Target: ribonuclease P protein component from Geobacteraceae.

Target sequence: MSRPEHPNSFPKSLRLRKRRDYLSVNQQGQRVTASHFIVIRRDCPGSAVRIGITASKKVGGAVVRNRIKRFVRECSRLHKEWFQQADYSLIARSSAARLDFAGVCRDLQRALQKLQAHHG

Starting nanobody (both chains numbered sequentially): EVQLVESGGGLVQPGGSLRLSCAASGFTFSDYGMAWFRQAPGKEREGVSGIFAGTGNTYYADSVKGRFTISSDNAKNTVYLQMNSLRPEDTAVYYCARADIYGYPSLDPEDYDYWGKGTLVTVSS

In silico complex, binder last:
């Protein structure tokens, strides 16, 4: 008996959780830098999408970093079609601290579109 | 507590060589990127070279490629910078730094959260 997932949830299976997996993506993946985010993609053919989210200490204190991470998670849930079968590391830079949700989504979309252009 | 202690700086003639060391403690060394930065008087701190201790992957600023080599000894939690063919423009205080985000190649000081006190390198006749 399967339980339905919430339509816009960010389940554990979509999360890049372990430090070594972050290191692998960050060291081996293709990087694009937008105005406020760094996005790194490592293709994993046949694998599910996994998304890791990091906020640099320069983004701000814990409250600010958690808010930006929440915006990134929500944006990723709402726009799953932006992601291909790959591991992604999404890294907020200091300038992301001033963004609202719409600003986060615009910058992530720009970065993800640049990555797709390089693949295709 | 994270500690980074640089050594090996000194006075050297143009064309000479120096080897810098950075002894690291207080964290799992193989999980982090480490880098050397330098700052000359009146200039901004700039990235020189970096290494991911767990994989051995390295990267370099264009100004030092072919002259400088970064390496690590993971058993000693130590990063090295071998500097050859030194020039007067390499004169600076050299800093060891640890990345504040997981291990992507970066020579941007914003991406590093722990810094040593630095070691002075002077290239002069």
């Amino acid at each position: 008996m399967s339980r339905p997932e919430h339509p816009n949830s960010f389940p554990k299976s979509l999360r890049l959780r372990k430090r070594r997996d972050y290191l692998s993506v960050n060291q081996q993946g293709q990087r694009v830098t937008a105005s406020h985010f760094i996005v790194i993609r490592r293709d994993c053919p046949g694998s599910a999408v996994r998304i890791g989210i990091t906020a640099s200490k320069k983004v701000g204190g814990a409250v600010v970093r958690n808010r930006i991470k929440r915006f990134v998670r929500e944006c990723s849930r709402l726009h799953k079609e932006w992601f291909q079968q790959a591991d992604y590391s999404l890294i907020a830079r200091s300038s992301a601290a001033r963004l609202d949700f719409a600003g986060v989504c615009r910058d992530l979309q720009r970065a993800l579109q640049k990555l797709q252009a390089h693949h295709g | 507590e994270v500690q980074l202690v640089e050594s090996g700086g000194g006075l050297v003639q143009p064309g000479g060589s120096l080897r810098l060391s950075c002894a690291a403690s207080g964290f799992t060394f193989s999980d982090y990127g480490m880098a050397w930065f330098r700052q000359a008087p009146g200039k901004e701190r700039e990235g020189v070279s970096g290494i991911f201790a767990g994989t051995g992957n390295t990267y370099y600023a264009d100004s030092v490629k072919g002259r400088f080599t970064i390496s690590s000894d993971n058993a000693k939690n130590t990063v090295y910078l071998q500097m050859n063919s030194l020039r007067p423009e390499d004169t600076a205080v050299y800093y060891c730094a640890r990345a504040d985000i997981y291990g992507y190649p970066s020579l941007d000081p914003e991406d590093y959260d722990y810094w040593g006190k630095g070691t002075l390198v002077t290239v002069s006749s």

All structures and binding outcomes below were computed, and none was measured.

## Candidate 1: S106A

S106A removed a hydroxyl from the nanobody's CDR3. The starting design, which served as the first baseline, had no reliable pose, so S106 had no assignable contacts. The mutant was a poorer predicted binder and was dropped. Its placement was also uncertain, leaving the decline unexplained.

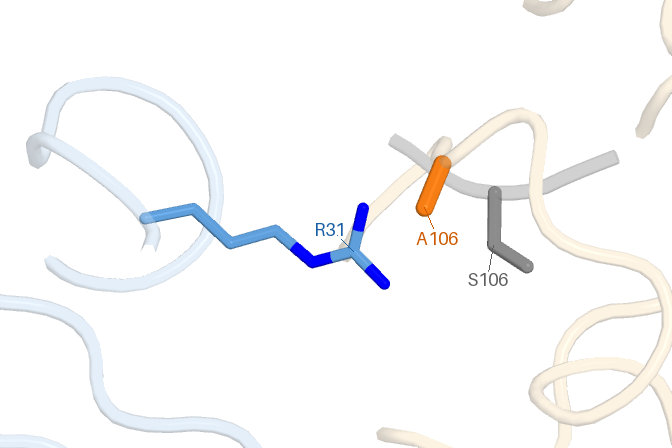
S106A near target R31, with the old side chain in gray, the new one in orange and target residues in blue. Each close-up shows one of several predicted models, with close polar atoms joined by dashes; the description keeps to bonds found in a majority of the models.

## Candidate 2: D111P

D111P replaced a CDR3 aspartate, whose contacts were likewise unknown, with proline. The mutation was expected to enhance affinity and entered the baseline. The nanobody now adopted a defined pose, although P111 only grazed target S56. Proline restricts the backbone, so it may have helped by shaping the loop.

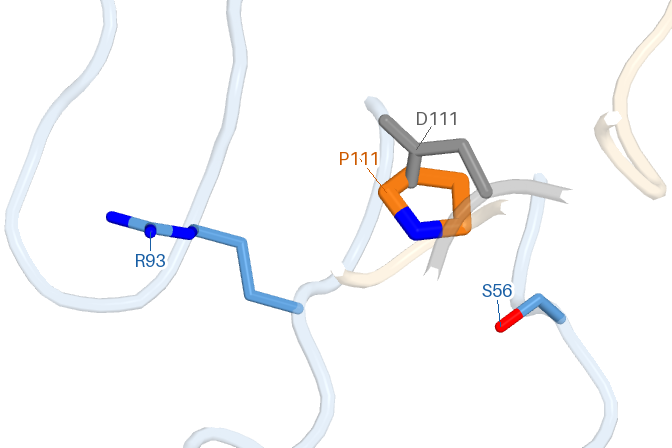
D111P with target S56 and R93.

## Candidate 3: G103F

G103F added a large ring to a CDR3 glycine whose backbone hydrogen-bonded to target Q27. The modelled interaction became much weaker, and the baseline was kept. No reliable pose remained. This close approach to a target helix probably left little room for a side chain, or required a backbone shape that favors glycine.

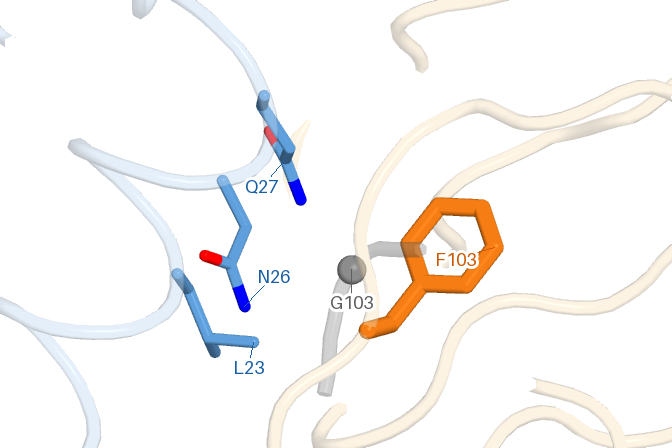
G103F with target L23, N26 and Q27.

## Candidate 4: S30D

S30D placed a negative charge in CDR1, where the serine had no consistent contact with the target. It was expected to reduce affinity and was not retained. The mutant could not be placed with confidence, and the contacts offered no explanation.

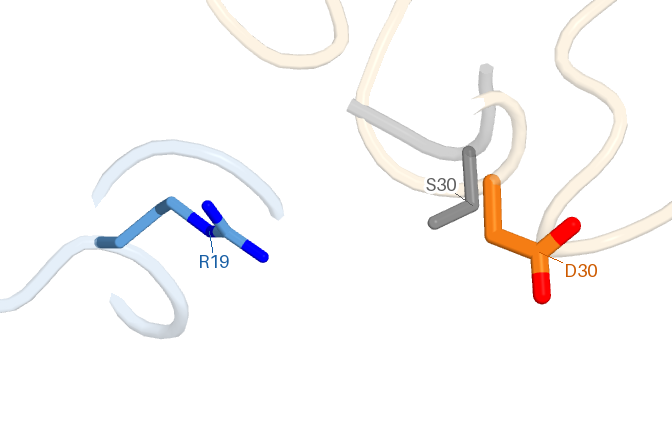
S30D near target R19.

## Candidate 5: Y104I

Y104I exchanged a CDR3 tyrosine, which lay against target strand residues I38 and I91, for isoleucine. The result was a far poorer predicted binder, and the tyrosine stayed. The defined pose was lost. Hydrophobicity alone was apparently insufficient, perhaps because a short, branched side chain could not cover the surface as an aromatic ring did.

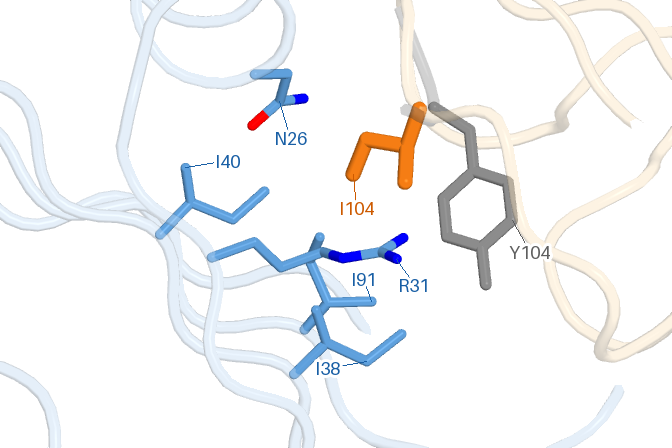
Y104I with target N26, R31, I38, I40 and I91.

## Candidate 6: Y112L

Y112L altered a CDR3 residue that hydrogen-bonded to target K58 through its backbone. The mutation was expected to reduce affinity sharply and was discarded. The model no longer settled on a pose. Leucine can make the same backbone bond, so the tyrosine ring may have mattered indirectly, by supporting the loop.

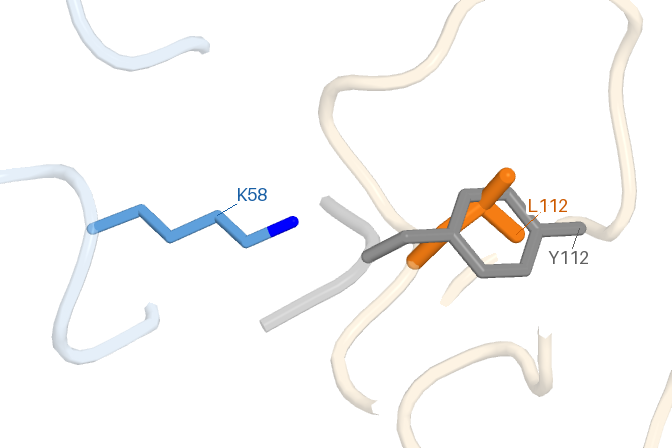
Y112L with target K58.

## Candidate 7: Y102K

Y102K put lysine in place of a CDR3 tyrosine that rested on target helix residues R19, Y22 and L23 and made a backbone hydrogen bond to N26. The modelled interaction weakened greatly, leaving the baseline unchanged. No dependable pose was found. Lysine probably failed to replace the ring's broad packing, and its positive charge may have been repelled by target R19.

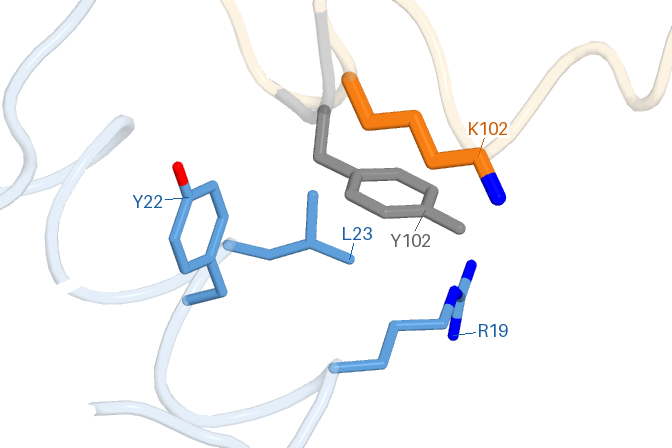
Y102K with target R19, Y22 and L23.

## Candidate 8: P105V

P105V replaced a CDR3 proline that sat against target N26 and I40. This candidate was a better predicted binder and became the baseline. V105 formed a backbone hydrogen bond to target R31, while nanobody Y104 gained packing against R31 and I40. In exchange, R31 lost its packing with nanobody S106 and its salt bridge with D108. Valine has a backbone NH and more freedom than proline, which may have let the loop fit the target strand more closely.

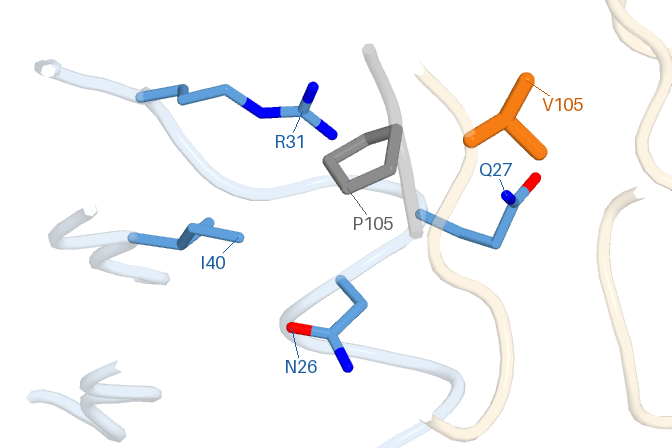
P105V with target N26, Q27, R31 and I40.

## Candidate 9: P111Y

P111Y enlarged the CDR3 proline, which in this baseline only brushed target I38. The modelled interaction got weaker, so the proline was kept. Y111 nevertheless packed against I38 and hydrogen-bonded to target R93. The added contacts did not explain the decline, but proline's advantage over both aspartate and tyrosine suggested that backbone restraint mattered more here.

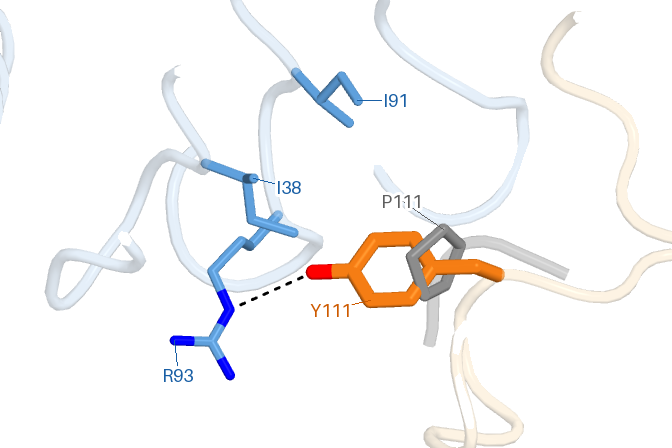
P111Y with target I38, I91 and R93.

## Candidate 10: D31Q

D31Q neutralized a CDR1 aspartate that packed against target R19 and formed a salt bridge with it. Expected to reduce affinity, the mutation was not carried forward. Q31 made only marginal contact with R19, and nanobody Y102 lost its packing on target Y22. The charge pair probably helped hold the nanobody against this helix.

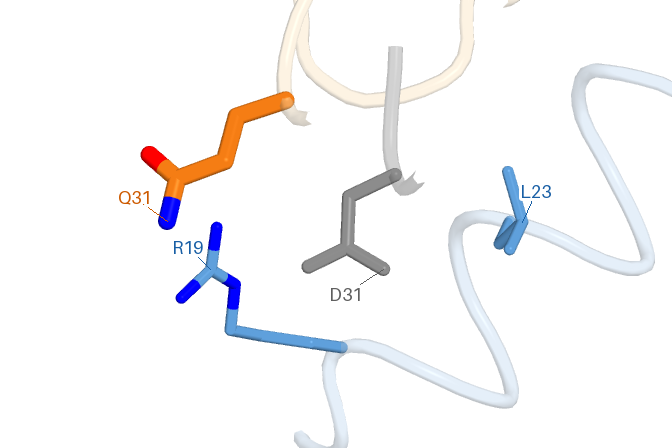
D31Q with target R19 and L23.

## Candidate 11: G103D

G103D introduced a small, acidic side chain at the CDR3 glycine whose backbone bonded to target Q27. The mutant was a much poorer predicted binder and was set aside. As with phenylalanine, no reliable pose emerged. Similar results from such different side chains pointed to a need for glycine's small size or backbone freedom.

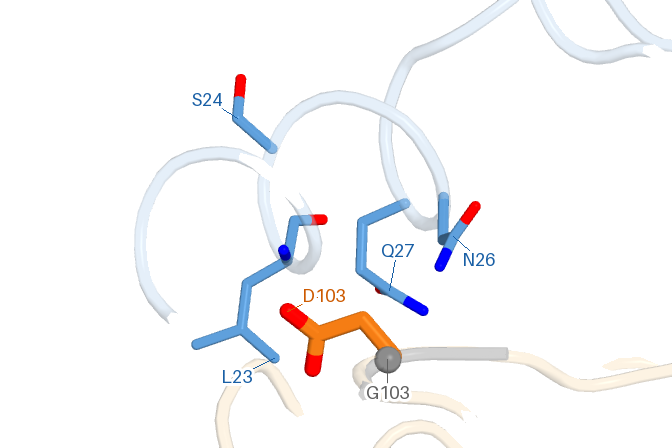
G103D laid onto the baseline's pose, with target L23, S24, N26 and Q27.

## Candidate 12: N57Q

N57Q lengthened a CDR2 asparagine that hydrogen-bonded to target Q27. Predicted affinity was essentially unchanged, and the baseline stood. Q57 had no persistent contact with the target, suggesting that the original hydrogen bond contributed little.

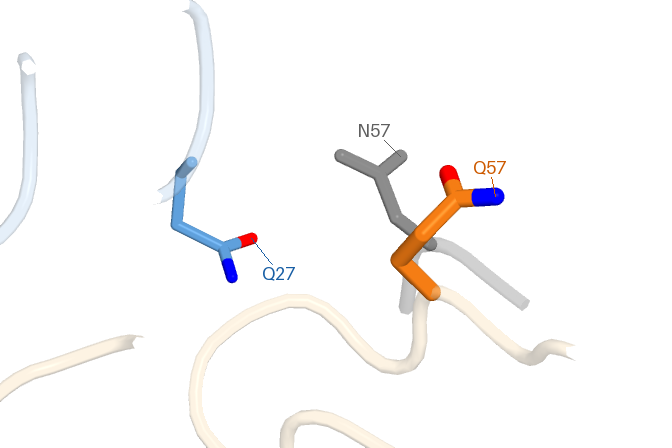
N57Q with target Q27.

## Candidate 13: E110S

E110S shortened and neutralized a CDR3 glutamate that hydrogen-bonded to target S94, including its backbone. The modelled interaction stayed about as strong, and the mutation was not adopted. S110 kept the bond to the S94 backbone, packed against target R93 and made a backbone hydrogen bond to S56. Nanobody P111 gained packing on target I91 and W115 on K58, while Y112 lost its backbone bond to K58. These shifts may have offset one another, and the negative charge appeared dispensable in this baseline.

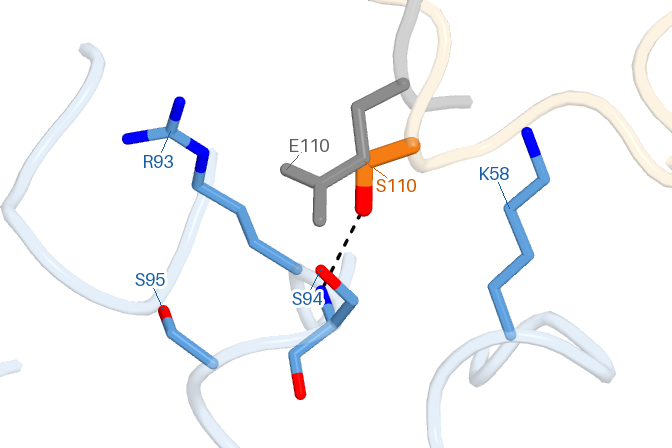
E110S with target K58, R93, S94 and S95.

## Candidate 14: F52L

F52L reduced the size of a CDR2 residue lying against target L23 and Q27. The candidate was a comparable predicted binder and did not replace the baseline. L52 retained only the Q27 contact. Nanobody D113 gained a hydrogen bond to target S56, whereas I101 lost its packing on T54, and G103 and P109 lost their backbone bonds to Q27 and K58, respectively. The contacts did not explain why these losses cost so little.

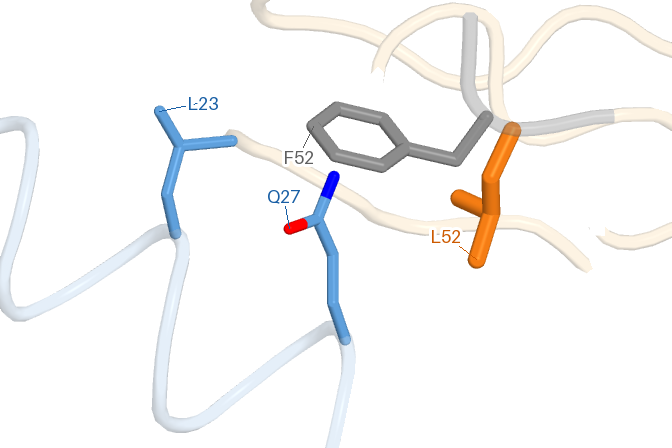
F52L with target L23 and Q27.

## Candidate 15: Y104F

Y104F removed the hydroxyl from the CDR3 tyrosine, which now lay against target R31, I40 and I91. The modelled interaction got stronger, and the mutation joined the baseline. F104 packed against R31, I38 and I91. Nanobody E110 gained a salt bridge with target K58 and D113 a hydrogen bond to S56, while I101 lost its T54 contact and P109 its backbone bond to K58. Together with Y104I, this suggested that the largely nonpolar patch suited an aromatic ring, preferably without a polar tip.

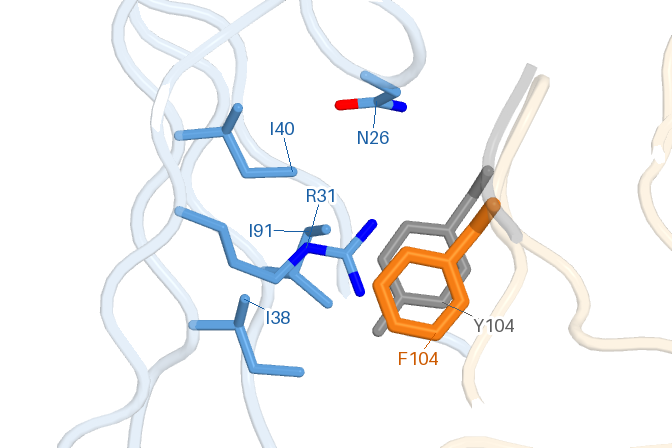
Y104F with target N26, R31, I38, I40 and I91.

## Candidate 16: E110Y

E110Y replaced the CDR3 glutamate, which by now formed salt bridges with target K58 and R93, packed against R93, and hydrogen-bonded to K58 and S94. A large reduction in affinity was expected, and the glutamate was retained. Y110 made only glancing contact with target S56, K58 and R93, although nanobody I101 regained its packing on T54. Because serine had been tolerated in an earlier baseline, charge loss alone was an unlikely explanation. The bulky ring probably could not fit into this polar network.

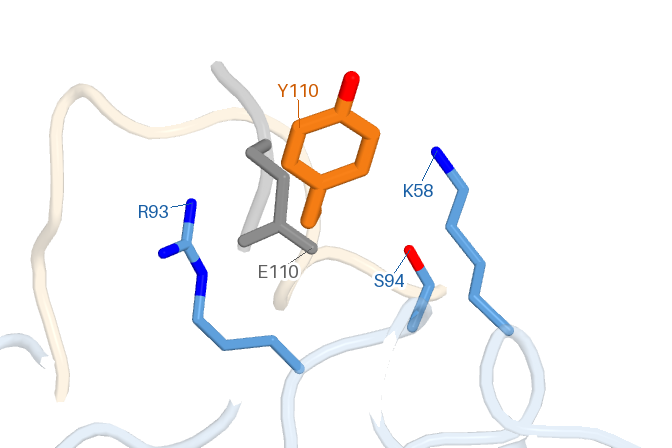
E110Y with target K58, R93 and S94.

## Final design and target preferences

The best design was candidate 15, which carried D111P, P105V and Y104F, all in CDR3. It was a far better predicted binder than the starting nanobody, although its modelled interface was only moderately confident.

Final sequence: EVQLVESGGGLVQPGGSLRLSCAASGFTFSDYGMAWFRQAPGKEREGVSGIFAGTGNTYYADSVKGRFTISSDNAKNTVYLQMNSLRPEDTAVYYCARADIYGFVSLDPEPYDYWGKGTLVTVSS

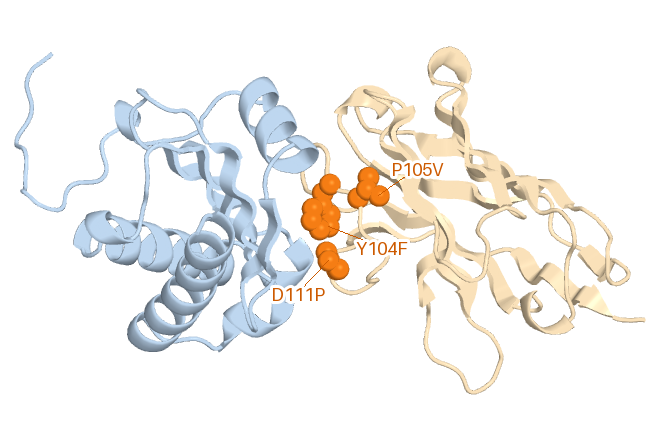
The final complex, with the target in pale blue, the nanobody in pale orange and the side chains that differ from the start as orange spheres.

The predictions favored a binder that engaged three parts of the target, mainly through CDR3. Along the helix from R19 to Q27, they favored tyrosine at nanobody position 102 for packing, glycine at 103 for a close backbone approach, and aspartate at 31 to pair with target R19. On the strand surface formed by target R31, I38 and I91, they favored a nonpolar aromatic ring at nanobody position 104, followed by valine at 105 with its backbone bonded to R31. Near target K58, R93 and S94, they favored a hydrogen-bonding side chain of modest bulk at nanobody position 110, either glutamate or, in the one background tested, serine. Proline at 111 and tyrosine at 112 were preferred, possibly for loop shape, while CDR2 positions 52 and 57 tolerated conservative changes.

The predictions argued most strongly against adding a side chain at nanobody position 103, giving up the aromatic rings at 102, 104 or 112, and placing a bulky ring at 110. They also disfavored neutralizing nanobody D31 or trading the proline at 111 for extra contacts.